Engineer: The binder covers a patch of helix, loops and neighboring strands on a ketosteroid isomerase homolog from Parapedobacter.

The target sequence is: MKTFYSLITLVGLVACNPQGQEGASTIERTVEAFRQALVDADTAALERLTAASLSYGHSSGIVESKEEFIRTLATGASNFLSIRLSDQQITTSGDVAIVRHQLEAETADAGKDPATIRLQVMTVWQRADGQWKLLARQAVR

The starting minibinder is: VIKWDKLSPEQRRRIRAKAAELLRKGKIKKIVEARGYLVLVGNDDDIAYYYDEKGKLHVLRIGY

Predicted starting complex, target first:
Amino acid sequence: MKTFYSLITLVGLVACNPQGQEGASTIERTVEAFRQALVDADTAALERLTAASLSYGHSSGIVESKEEFIRTLATGASNFLSIRLSDQQITTSGDVAIVRHQLEAETADAGKDPATIRLQVMTVWQRADGQWKLLARQAVR
Amino acid sequence: VIKWDKLSPEQRRRIRAKAAELLRKGKIKKIVEARGYLVLVGNDDDIAYYYDEKGKLHVLRIGY
């Protein structure tokens, strides 16, 4: 006599969120790629990850264009030895994402002693063709 | 931006002479080779410079 086990089939209507579907990159993965590109001074990655109209604001109040931002890292005039991001918060509205986090970094800028910096950072990302690009960044101490 | 080690010996000599003049005049505080570039450290902590292969001076703004 075979004991029959009833399988309880849960038929739930799963709301499919097309905006949550994994494409070529997520905002979380894109932010990590940018963190790594800064540490590596990977200019090819920085070019791909930033919008042509980039507005890159420093805690000093200086604002760089895309060309200025990449050149400063490429030359080592600004140089990150390490970057740790914490307390990351993401708000998405359509093809725009606002990412806030705390940044702690070790720096060794050309001709300067190593230092540690701590910043609060807001980044604004725009998605086009499944790819997030950095549109704006502002840091404060 | 062309890396220092891709420049001709004449280009490097010319750029070093220009950088040394800036240093002598007190327009920069030191000259450093970094990542294959000759970086001219400015008197302000947030300013540096480099010369391109044509001898044009460019400003680098350092910040976080």

Analyst: All structures and binding effects here are computed, not measured. Each variant is compared with the parent sequence, the best design up to that point.

Engineer: What does Y64R do at the binder's C-terminus?

Analyst: It is predicted to weaken binding greatly. The tyrosine rests against target F80, T107 and I117 and hydrogen-bonds to D109. Arginine yields no reliable pose, suggesting that a flexible, charged chain cannot stand in for that ring.

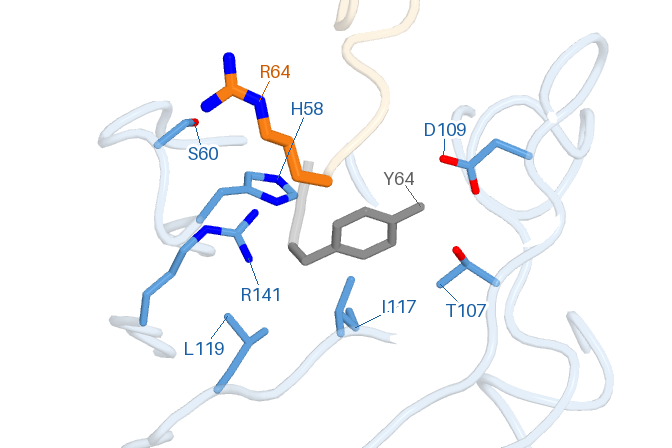
Y64R overlaid on the parent pose near target T107, D109 and I117, with the old side chain gray, the new one orange and target residues blue. Here and below, any dashes link polar atoms that lie close in one sampled model; the text follows the consensus of the predictions, so the two can differ.

Engineer: What about R35W, in a binder loop?

Analyst: It underperforms in silico. The arginine lies against target A41, G76 and N79, hydrogen-bonding to N79 and the L73 backbone. Tryptophan leaves the placement uncertain, perhaps because a rigid ring cannot reproduce that polar reach.

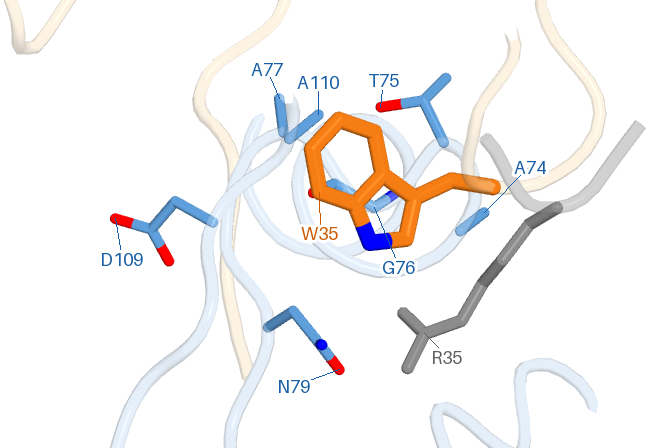
R35W overlaid on the parent pose near target G76 and N79.

Engineer: And V39I+D45G+L60I+G63I?

Analyst: The combination is predicted to weaken binding. In the parent sequence, V39 touches target T75 and A110, L60 touches R71, T75 and A77, and the backbones of D45 and G63 bond to target K112 and H58, respectively. No dependable complex emerges, and no single replacement can be blamed.

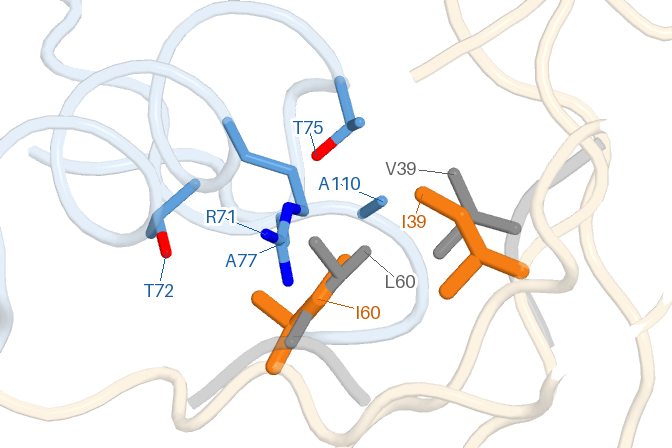
L60I and V39I near target R71, T75, A77 and A110.

Engineer: How does R35L fare?

Analyst: It underperforms badly in silico. Leucine's side chain cannot make arginine's hydrogen bonds to the target, and the pose is again unresolved. Hydrophobic bulk alone seems insufficient here.

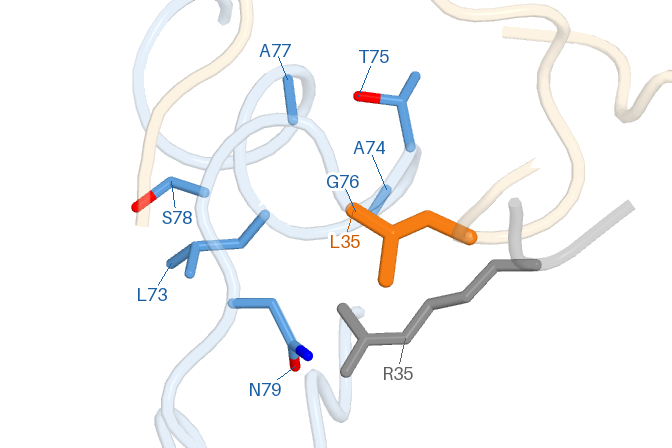
R35L overlaid on the parent pose near target L73, G76 and N79.

Engineer: What happens with L60T, in the binder's fourth strand?

Analyst: Binding is predicted to weaken, and the model settles on no clear pose. Threonine is shorter and more polar, so it probably covers target R71, T75 and A77 less well than leucine.

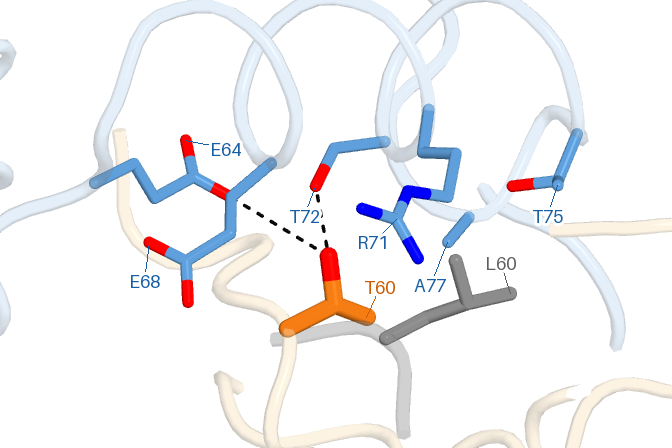
L60T near target R71, T75 and A77.

Engineer: And A48V, in the third strand?

Analyst: It underperforms in silico. Valine presses on target A77, which alanine only grazes, and binder Y64 gains contact with target D109, but binder V39 loses target A110. Extra bulk here may disturb neighboring packing.

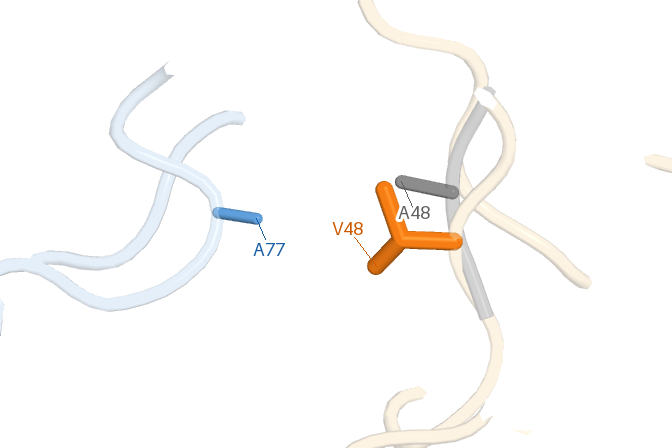
A48V beside target A77.

Engineer: What does V1M do at the N-terminus?

Analyst: It is predicted to strengthen binding and becomes the parent sequence. Methionine keeps valine's contact with target R71 and also reaches A74, plausibly because it is longer and more flexible. Binder Y50 gains target T75, and binder H58 gains target R71. Binder R35 loses its bond to the target's L73 backbone, and binder G63 switches its backbone bond from target H58 to S59.

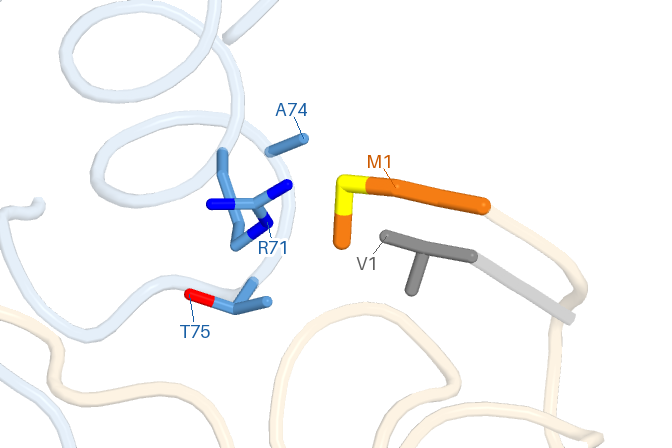
V1M near target R71, A74 and T75.

Engineer: How about I62V, in the binder's fourth strand?

Analyst: It outperforms in silico and is carried forward. Valine retains target A77 and adds D109. Binder G63 now bonds to target S78, binder R61 meets target E64, and binder Y64 trades a backbone bond to target H58 for a hydrogen bond to T107. The smaller side chain may let the tail settle differently.

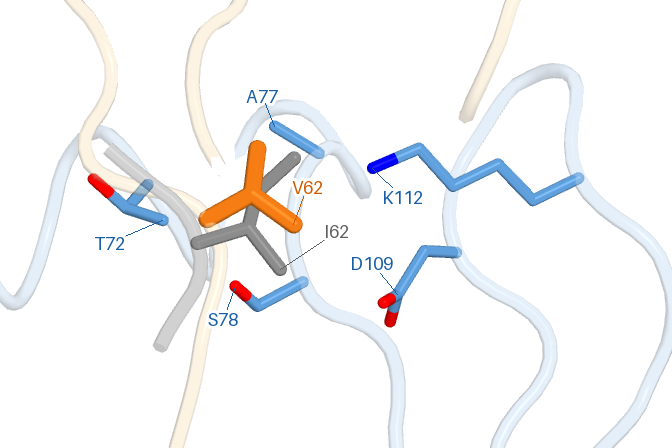
I62V near target A77, S78 and D109.

Engineer: What about N43Y, in a binder loop?

Analyst: Binding is predicted to weaken sharply, although neither residue steadily touches the target. The tail's bonds to target S78 and T107 give way to backbone bonds with target H58, and binder R35 leaves target A41 while regaining L73. The effect is presumably indirect, perhaps through loop shape.

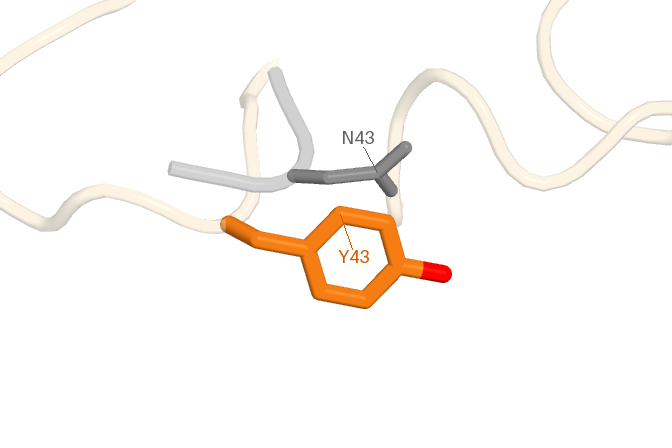
N43Y, with no target residue close enough to be drawn.

Engineer: And P9E+R16L+E33M+R35K?

Analyst: This variant outperforms in silico and becomes the parent sequence. Positions 9 and 16, in the binder's helix, and 33, in its first strand, make no lasting target contact before or after. Lysine keeps arginine's contacts with target A41, T75 and G76 and its bond to N79, and now packs against N79 too. It preserves a long, positive hydrogen-bond donor, but the gain belongs to the whole set.

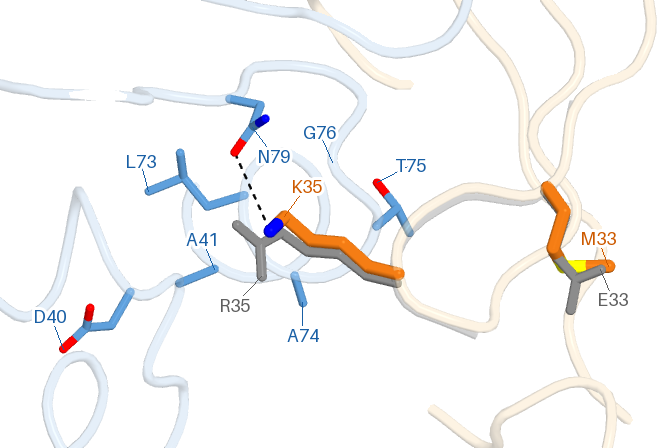
R35K and E33M, with target A41, T75, G76 and N79.

Engineer: What does Y64F do?

Analyst: It is predicted to weaken binding substantially. Without the hydroxyl, the hydrogen bonds to target T107 and D109 disappear. The ring leaves F80 and lies against I117 and L119, while the backbone bonds to target H58 and S59 instead of R137. Together with Y64R, this suggests that the site needs both ring and hydroxyl.

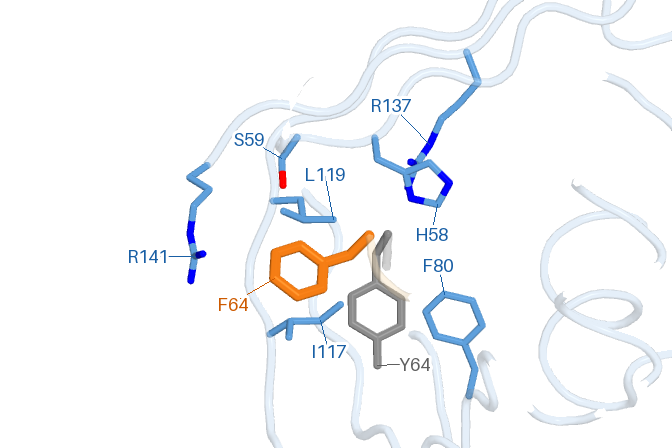
Y64F near target H58, S59, F80, I117 and L119.

Engineer: How does L60Y compare?

Analyst: It underperforms by a wide margin in silico, with no trustworthy pose. Tyrosine may be too large for the space leucine fills against target R71, T75 and A77.

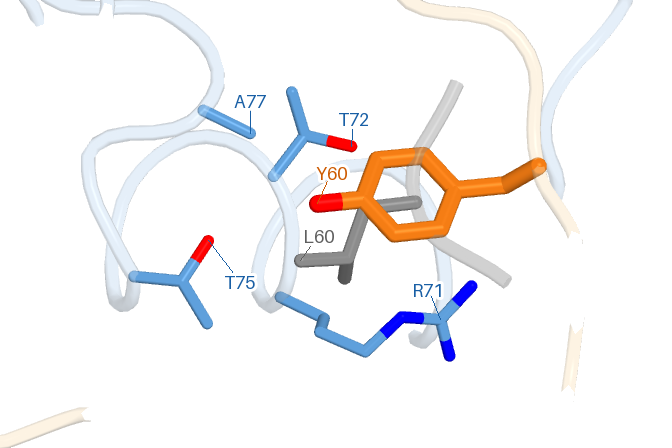
L60Y near target R71, T75 and A77.

Engineer: What about M1E+V32H+K35D+V41Y?

Analyst: Predicted binding is much weaker, and the binder cannot be placed reliably. Acidic residues replace the methionine on target R71 and A74 and the lysine at N79. Rings replace V32, which touches target A110 and G111, and V41, which only brushes them. Charge or crowding could be responsible, but the effects are inseparable.

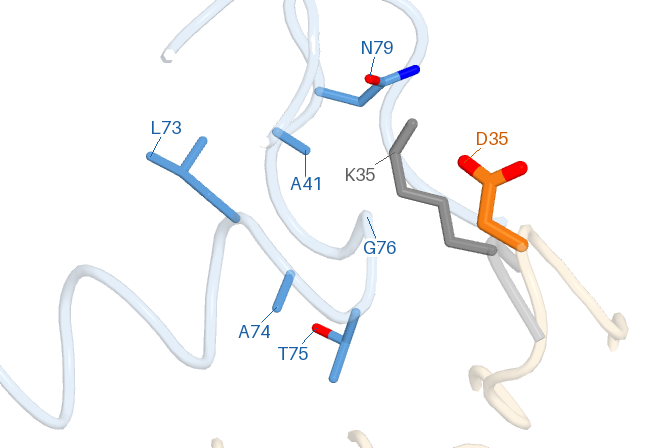
K35D overlaid on the parent pose near target A41, G76 and N79.

Engineer: And M1R+K35R+D45G+R61Q?

Analyst: It underperforms heavily in silico. Position 1 loses target R71 and A74, position 45 loses K112, and position 61 loses target I62 and E64. R35 merely skims target S78, and binder Y37 and V39 shed contacts too. Since arginine at 35 fits earlier designs, this looks like a broader shift of the binder.

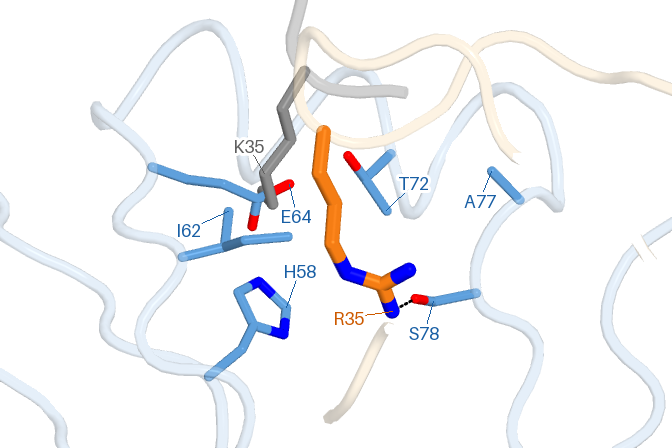
K35R, with the parent binder overlaid on the variant's pose, and target T72, A77 and S78.

Engineer: What comes of A17S+K27I+N43Y+V59E?

Analyst: It is predicted to weaken binding markedly. None of these positions holds a target contact before or after. Binder M1 gains target T75 and binder Y64 gains a backbone bond to target H58, which does not explain the decline. N43Y is a suspect, given its result alone.

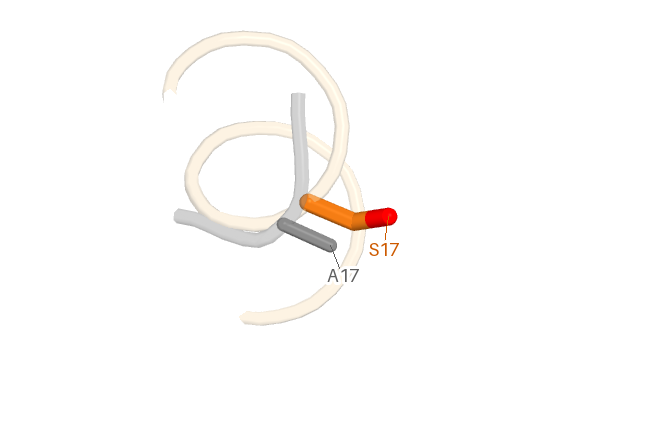
A17S, with no target residue close enough to be drawn.

Engineer: How about Y37F, in the binder's second strand?

Analyst: Predicted binding is essentially unchanged, and the parent sequence stays. Both rings lie on target A74 and T75, so this hydroxyl appears dispensable.

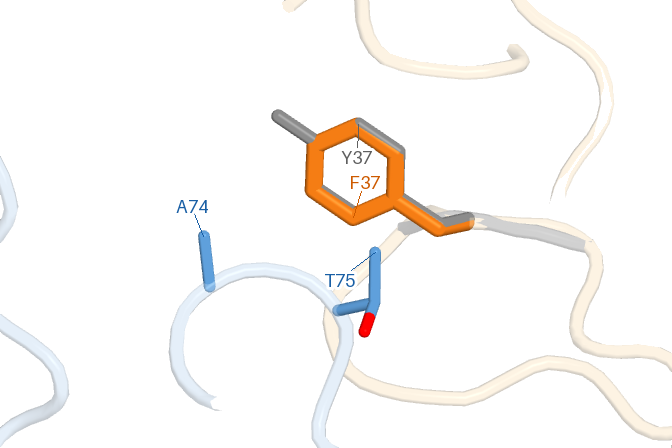
Y37F beside target A74 and T75.

Engineer: And L60F?

Analyst: It underperforms severely in silico. Phenylalanine still touches target R71, T75 and A77, but binder M1 slips from target A74 to T75, K35 loses target A41, and V39 loses target T75. The larger ring may push the surrounding interface out of place.

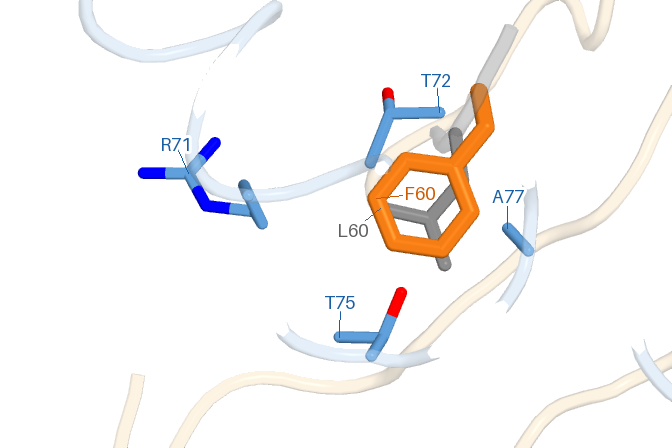
L60F near target R71, T75 and A77.

Engineer: Which design is best overall?

Analyst: The one carrying V1M+P9E+R16L+E33M+R35K+I62V. It far outperforms the start in silico, and its interface is predicted with confidence.

Its sequence is: MIKWDKLSEEQRRRILAKAAELLRKGKIKKIVMAKGYLVLVGNDDDIAYYYDEKGKLHVLRVGY

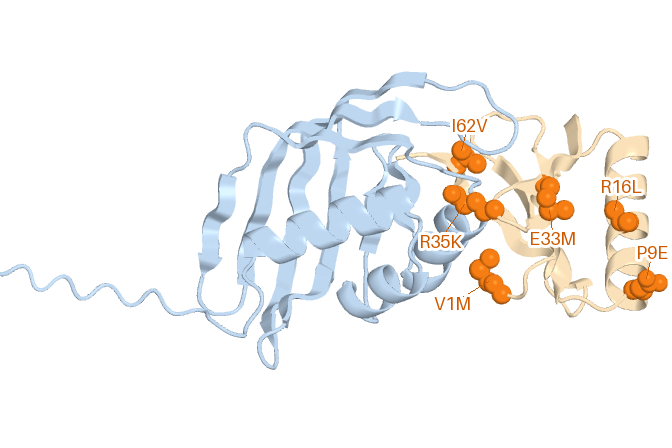
The final complex, with the target pale blue, the binder pale orange and side chains that differ from the start as orange spheres.

Engineer: What does this target want from a binder?

Analyst: The predictions favor closely fitted, largely nonpolar packing along target R71, A74, T75 and A77: methionine at binder position 1, tyrosine or phenylalanine at 37, leucine at 60 and valine at 62, with a small alanine at 48. Binder V32 and V39 cover target A110, though neither is varied alone.

They also favor polar anchors. Position 35 suits a long, positive donor, lysine or arginine, that reaches target N79. Position 64 suits tyrosine, with its ring against target F80 and I117 and its hydroxyl available to T107 and D109.

The replacements predicted to hurt, and so best avoided, are leucine or tryptophan at 35, threonine or an aromatic at 60, arginine or phenylalanine at 64, valine at 48, and tyrosine at 43, even though that position lies off the interface.